Engineer: A loop glutamate, with the antibody's CDR-H3 gathered around it, stands out at this site on a DUF1653 domain-containing protein from Clostridium. The target sequence is MREIKYPAIYKHFKNNYYAVMSVSNLKSNKDSCEGCNKLTAYHTELNKNIDIYKKDNKYFHNETSDKTLVLYKALYDDKGIYARPLEMFISKVDKSKYSDAKQEFRFELID

The starting Fv is VH: EVQLVESGGGLVQPGGSLRLSCAASGFHSFDVDLDWVRQAPGKGLEWVADVDTDTLTAIYNQRFKGRFTLSVDRSKNTLYLQMNSLRAEDTAVYYCARESHHDNILFYWGQGTLVTVSS VL: DIQMTQSPSSLSASVGDRVTITCKASQDIGGDLAWYQQKPGKAPKLLIYSNDYLFTGVPSRFSGSGSGTDFTLTISSLQPEDFATYYCQQGDYGPVTFGQGTKVEIK

The predicted pose of the binder on its target:
Amino acid sequence: MREIKYPAIYKHFKNNYYAVMSVSNLKSNKDSCEGCNKLTAYHTELNKNIDIYKKDNKYFHNETSDKTLVLYKALYDDKGIYARPLEMFISKVDKSKYSDAKQEFRFELID
Amino acid sequence: EVQLVESGGGLVQPGGSLRLSCAASGFHSFDVDLDWVRQAPGKGLEWVADVDTDTLTAIYNQRFKGRFTLSVDRSKNTLYLQMNSLRAEDTAVYYCARESHHDNILFYWGQGTLVTVSS
Amino acid sequence: DIQMTQSPSSLSASVGDRVTITCKASQDIGGDLAWYQQKPGKAPKLLIYSNDYLFTGVPSRFSGSGSGTDFTLTISSLQPEDFATYYCQQGDYGPVTFGQGTKVEIK
């Protein structure tokens, strides 16, 4: 599985830039929401806001079955935090659909 | 809440044309991939086409050989399917669907609009 | 184009039964498979994506498994609302293609 670096800047193959801040993991039974800070992220595939819980510099979620969500913001506006399933964030560009795309991956690290 | 509402279905004679609409709402941005999928009465699902609403890149099922064309009105968040040279076998419920950014999985579906091609 | 073949075409089952539906791809598609449920007169609804990820709001009695060319949808304990037609789908390789469907009927 391709690894991601964060915090870091990524370029989407459609030429927009994003800051990846962290990842959120699916809540386990040993995670507790007591004493957690809460933030809201927009799930890009479900097209709805979800809660992300932060405790001890870790993020987790429980409203979806995603194992890992990538938390990121657009650099071209201030419309909040996005959450995208890790497997979709690290995926390749479909070259049969986007035959002129220069990037191999949908999001590529800058630097 | 995501909503996809199809319209424009109806009765049309063979050789005729019809334009279907899919009004989309509930997206944080209209940077999504949308599909048309059809289902003939009593039959399975058949993919018709998709479009990336940001780049306007469209892919068609070759079975329709240029008879069907997608277009997008971004100001109205509306996808259109122009169907020409219609045949009896094009009789189906036509669904609009939202496609994932990977694997082309159809997360949300409209309720469909019925197209009947009959003399 | 990748052909998706479902088995069986139909089955009869009772409430509480364990139901298994299979889907076979004509070539290796990795784990890029979805399952849909469709009731008469209604649009399909996504159940499972990326082989084994449960879509939001789908009961935990539904599960997906498999990889490569052979995939399985399992309903661990059939409920009255699960009598429907089920479709598998791939979309990562060429045009989107669906299986022909499996109708689950009350016994």

Analyst: That is target Glu45. Numbering runs sequentially along each chain, and antibody residues are marked VH or VL. Every structure and effect here comes from computed models, with nothing measured.

Engineer: Categorise the first trial, VH Asp33Leu: affinity-enhancing, affinity-reducing or affinity-neutral?

Analyst: Strongly affinity-reducing, by prediction. VH Asp33 in CDR-H1 forms a salt bridge with target Lys97, which leucine cannot do. The variant has no reliable docked structure, so blaming the lost charge is an inference.

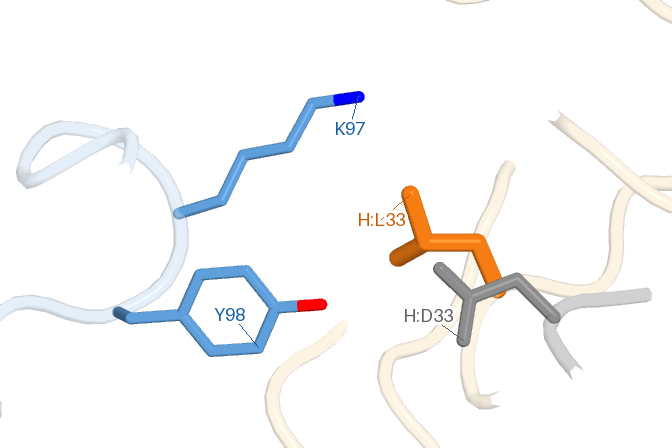
VH Asp33Leu beside target Lys97 and Tyr98, with the old side chain gray, the new one orange and target residues blue. Only one of the repeated predictions is pictured each time, with dashes for its possible hydrogen bonds; the text counts only contacts that most of the models share.

Engineer: Would VH His101Tyr bind more weakly than the working design, or more strongly?

Analyst: Much more weakly, the prediction says. This CDR-H3 histidine lies against target Glu45 and Arg84, and its backbone hydrogen-bonds to Glu45. Tyrosine leaves the binding mode unresolved, perhaps because its longer side chain does not fit.

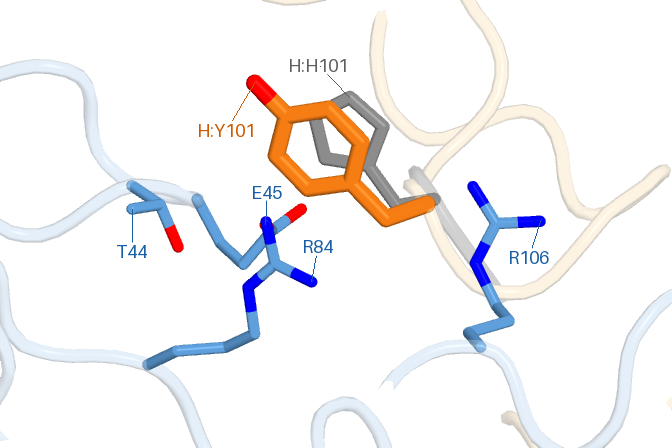
VH His101Tyr with target Thr44, Glu45, Arg84 and Arg106.

Engineer: Does VH Asp52Asn undermine what the working design does well?

Analyst: Yes, predicted binding suffers badly. VH Asp52 in CDR-H2 pairs with target Lys14 and both touches and hydrogen-bonds to Tyr98. With asparagine, no dependable complex emerges. Since it keeps the shape and can still hydrogen-bond, charge is probably what is missing.

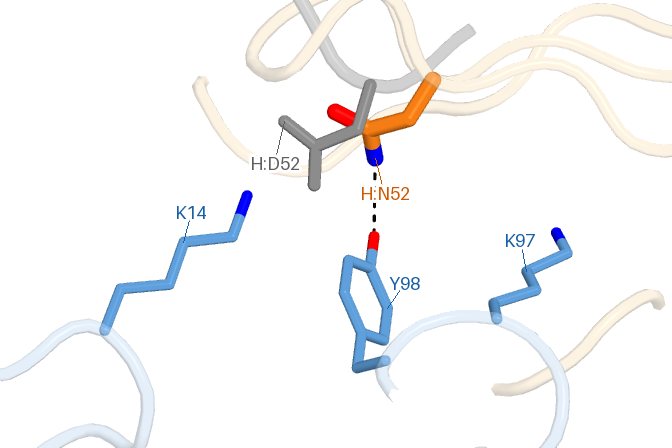
VH Asp52Asn with target Lys14, Lys97 and Tyr98.

Engineer: How would you class VH Thr55Ile together with VH Arg98Ile?

Analyst: As sharply reducing predicted affinity. VH Thr55 in CDR-H2 rests against target Lys14. VH Arg98 in CDR-H3 makes a salt bridge to Glu45 and hydrogen bonds to Asn47 and the Thr44 backbone. Isoleucine offers none of that polar chemistry, but the variant cannot be placed with confidence, and neither replacement can be blamed alone.

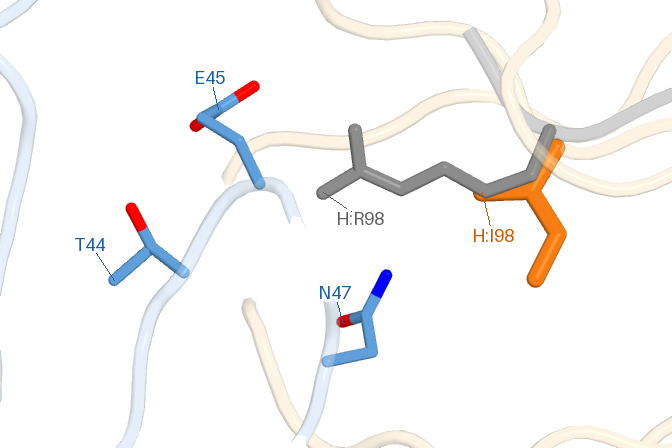
VH Arg98Ile with target Thr44, Glu45 and Asn47.

Engineer: Weaker or stronger with VH Asn104Tyr and VL Asp32Trp?

Analyst: Stronger, as modelled, and both join the working design. In CDR-H3, VH Asn104 only grazes target Asp94, while tyrosine hydrogen-bonds to it. In CDR-L1, VL Asp32 has no lasting contact, while tryptophan lies against Glu87 on a target helix. Larger rings seem to span gaps here, though the credit cannot be divided. VH His101 also gains contact with Thr44, and VH Asp31 loses its salt bridge to Lys14.

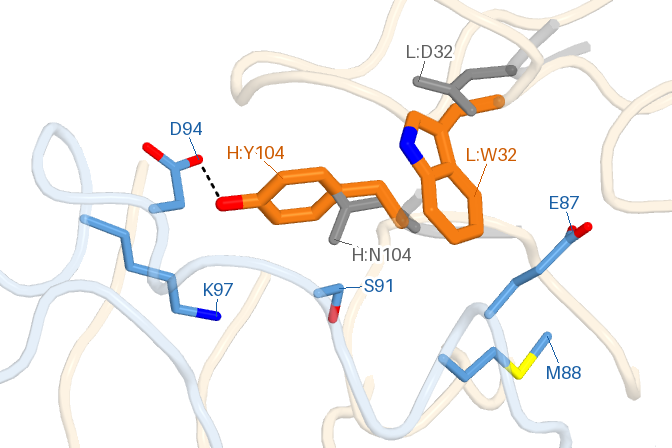
VH Asn104Tyr and VL Asp32Trp with target Glu87, Met88, Ser91, Asp94 and Lys97.

Engineer: Does VH His102Tyr undercut the working design?

Analyst: No, it is predicted to keep pace, and histidine stays. At this CDR-H3 position, histidine touches target Met88 and Ser91, and tyrosine only Met88. Neighbouring VH His101 slips off Thr44 and Arg84. Exchanging one ring for another apparently adds nothing.

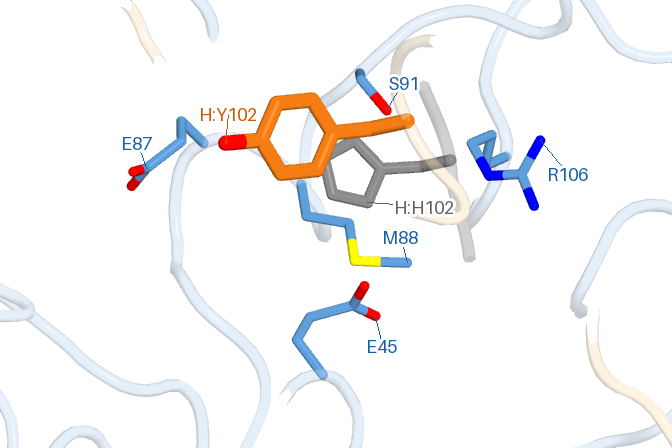
VH His102Tyr with target Glu45, Glu87, Met88, Ser91 and Arg106.

Engineer: Which category fits VH Phe27Arg?

Analyst: Affinity-reducing, in the model. The CDR-H1 phenylalanine sits against target Asn47, whereas arginine moves to Tyr42. VH Asp31 gains contacts with His12, Lys14 and Arg106, but VH His28 loses its backbone hydrogen bond to Tyr42, and VH Arg98 loosens its hold on Glu45. The ring may help position those neighbours.

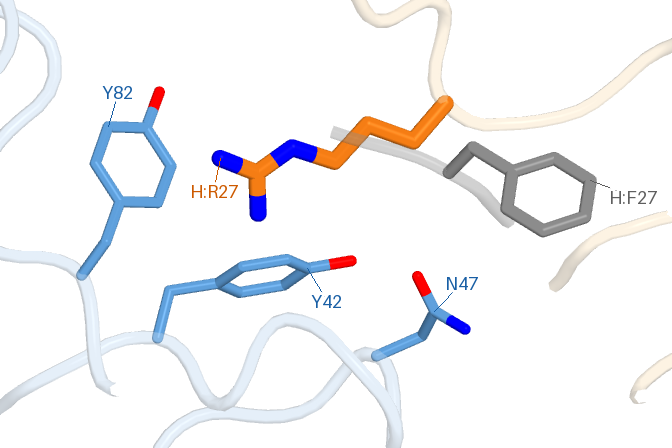
VH Phe27Arg with target Tyr42, Asn47 and Tyr82.

Engineer: Would VH Asp52Leu bind more weakly or more strongly?

Analyst: Far more weakly is the expectation, with no trustworthy docking. Leucine can supply neither the salt bridge to target Lys14 nor the hydrogen bond to Tyr98. Polar and nonpolar substitutes of similar size both fare badly, which points to the carboxylate.

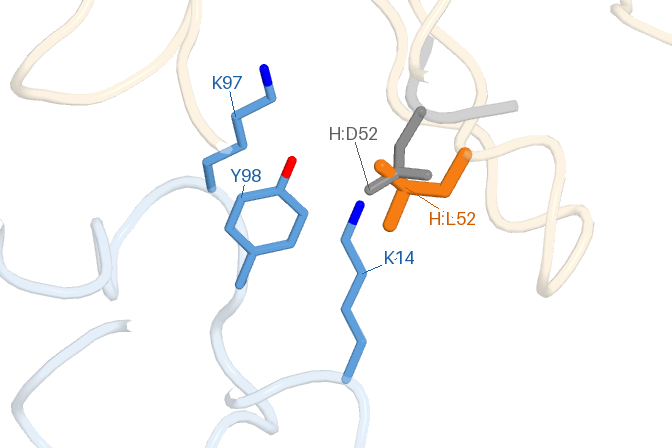
VH Asp52Leu with target Lys14, Lys97 and Tyr98.

Engineer: Does VH His102Asp undermine the working design?

Analyst: No, it builds on it with a large predicted gain, and is carried forward. Aspartate gives up histidine's contact with target Ser91, keeps Met88, and forms salt bridges with Arg84 and Arg106. Those arginines seem to outweigh the like charge of nearby Glu45, and tyrosine had no negative charge to offer them. Elsewhere, VL Tyr53 picks up Lys67, while VH His101 loses touch with Arg84.

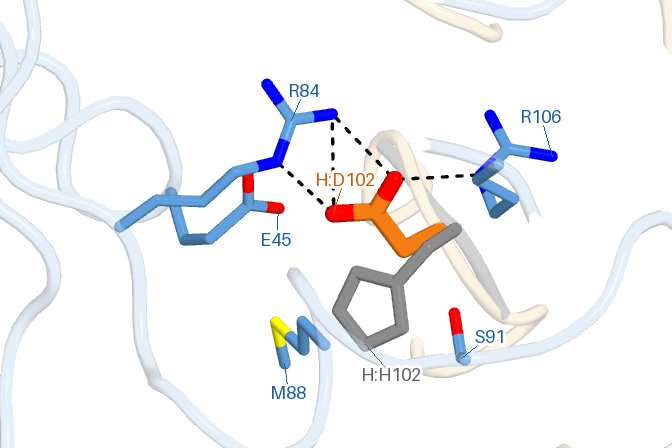
VH His102Asp with target Glu45, Arg84, Met88, Ser91 and Arg106.

Engineer: How do you categorise VH Asp103Ser?

Analyst: Affinity-enhancing by prediction, so serine enters the working design. Both residues merely brush target Met88 from CDR-H3, and VL Tyr53 loses a hydrogen bond to Glu87, so the contacts do not explain the gain. Shedding a negative charge near Glu87 might help, but that is conjecture.

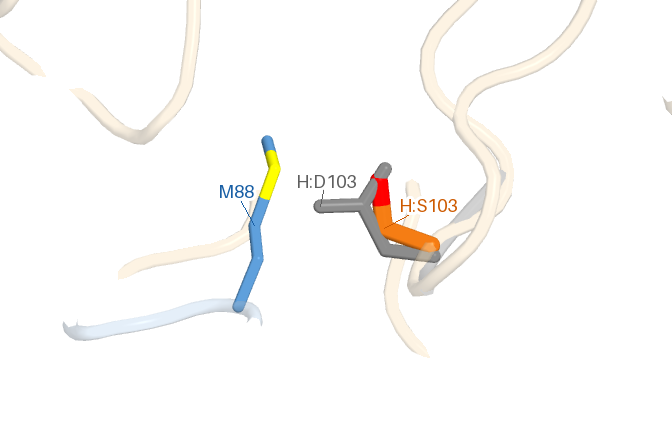
VH Asp103Ser with target Met88.

Engineer: Stronger or weaker with VH Asp102Ser plus VH Phe107Ala?

Analyst: Much weaker, as computed. Serine hydrogen-bonds to target Arg106 and the Met88 backbone but gives up both salt bridges. VH Phe107 in CDR-H3 covers Glu45, Leu46 and Met88, whereas alanine hardly reaches Glu45. New salt bridges, VH Asp31 to Lys14 and VH Glu99 to Lys97, do not compensate. Either replacement, or both, could be responsible.

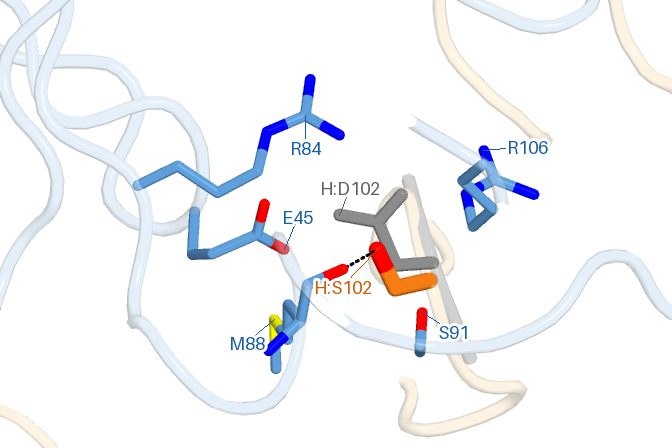
VH Asp102Ser with target Glu45, Arg84, Met88, Ser91 and Arg106.

Engineer: Do VH Ser103Trp and VH Tyr104Thr together undermine the working design?

Analyst: Yes, severely, according to the prediction. Tryptophan settles against target Glu87 and Met88, which serine largely leaves alone, but threonine loses tyrosine's hydrogen bond to Asp94 and its packing against Asp94 and Lys97. VH Ser100 and VH His101 also lose hydrogen bonds to Glu45 and Thr44 respectively. The loop may be shifting, though this trial cannot separate added bulk from lost reach.

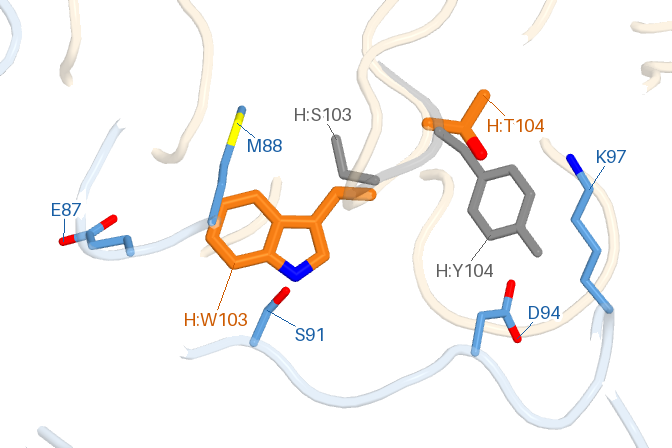
VH Ser103Trp and VH Tyr104Thr with target Glu87, Met88, Ser91, Asp94 and Lys97.

Engineer: Where does VL Tyr53His fall?

Analyst: Affinity-neutral in the model, and tyrosine stays. This CDR-L2 tyrosine leans on target Lys67 and Glu87, while histidine leans on Asp66. The position seems to accept either ring, trading one contact surface for another.

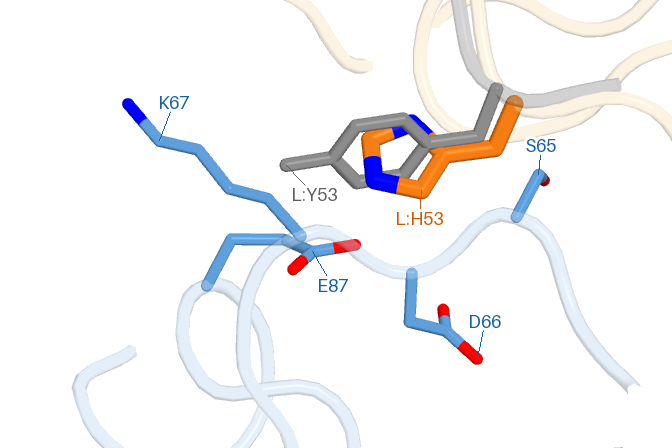
VL Tyr53His with target Ser65, Asp66, Lys67 and Glu87.

Engineer: Would VH Phe27Asn be weaker or stronger?

Analyst: Far weaker, by prediction. Asparagine only skims target Tyr42 and Asn47, losing the ring's packing against Asn47. As with arginine, the VH His28 hydrogen bond to Tyr42 disappears, and VH Arg98 now loses its bonds to both the Thr44 and Glu45 backbones. This supports the inference that phenylalanine braces this side of the interface.

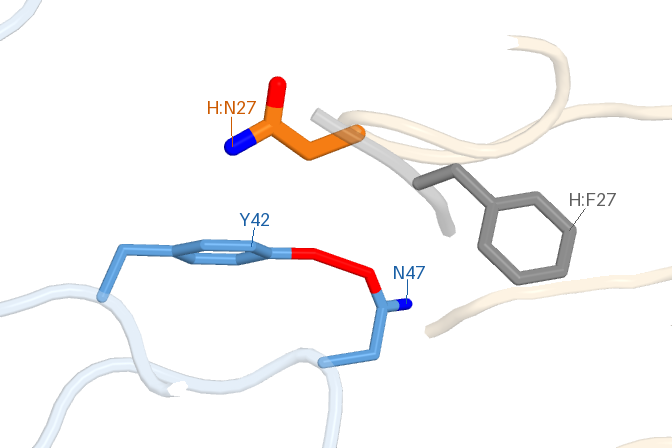
VH Phe27Asn with target Tyr42 and Asn47.

Engineer: Does VH Ser100Gly with VH His101Leu erode what the working design does well?

Analyst: Yes, the predicted loss is large. Glycine drops serine's hydrogen bond to target Glu45. Leucine keeps the backbone bonds to Glu45 and Arg106 and still touches Thr44 and Arg84, but loses histidine's hydrogen bond to the Thr44 backbone and its packing against Glu45. The salt bridge from VH Arg98 to Glu45 also breaks. Together, these CDR-H3 replacements appear to unravel the network around that glutamate.

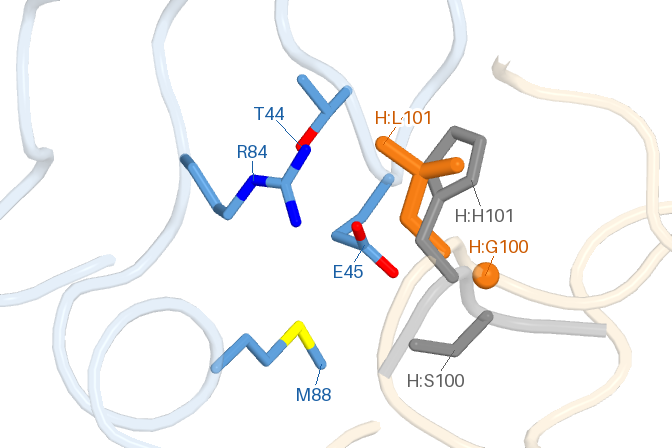
VH His101Leu and VH Ser100Gly with target Thr44, Glu45, Arg84 and Met88.

Engineer: Which design comes out best overall?

Analyst: The one carrying VH His102Asp, VH Asp103Ser, VH Asn104Tyr and VL Asp32Trp. It is predicted to bind far better than the starting Fv, with a confidently modelled interface. Its sequence is VH: EVQLVESGGGLVQPGGSLRLSCAASGFHSFDVDLDWVRQAPGKGLEWVADVDTDTLTAIYNQRFKGRFTLSVDRSKNTLYLQMNSLRAEDTAVYYCARESHDSYILFYWGQGTLVTVSS VL: DIQMTQSPSSLSASVGDRVTITCKASQDIGGWLAWYQQKPGKAPKLLIYSNDYLFTGVPSRFSGSGSGTDFTLTISSLQPEDFATYYCQQGDYGPVTFGQGTKVEIK

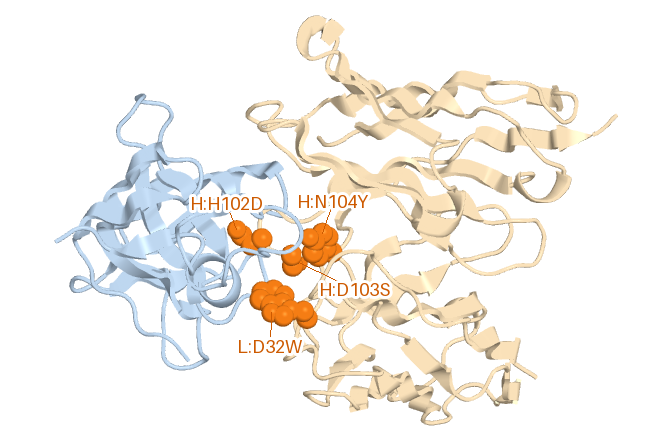
The whole final complex, with the target pale blue, the binder pale orange and side chains that differ from the start as orange spheres.

Engineer: What does this target want from a binder?

Analyst: The predictions favor carboxylates facing its basic residues: VH Asp33 at Lys97, VH Asp52 at Lys14, and VH Asp102 at Arg84 and Arg106. Around target Glu45, they favor the polar network of VH Arg98, VH Ser100 and VH His101, with VH Phe107 alongside and VH Phe27 against Asn47. They also favor VH Tyr104 reaching Asp94 and VL Trp32 against the Glu87 helix, taken as a pair, and a small, uncharged serine at VH 103. VL 53 takes tyrosine or histidine.

They argue against neutralising those carboxylates, replacing VH Phe27 with a polar nonaromatic residue, putting tyrosine at VH 101, or stripping polar groups from around Glu45.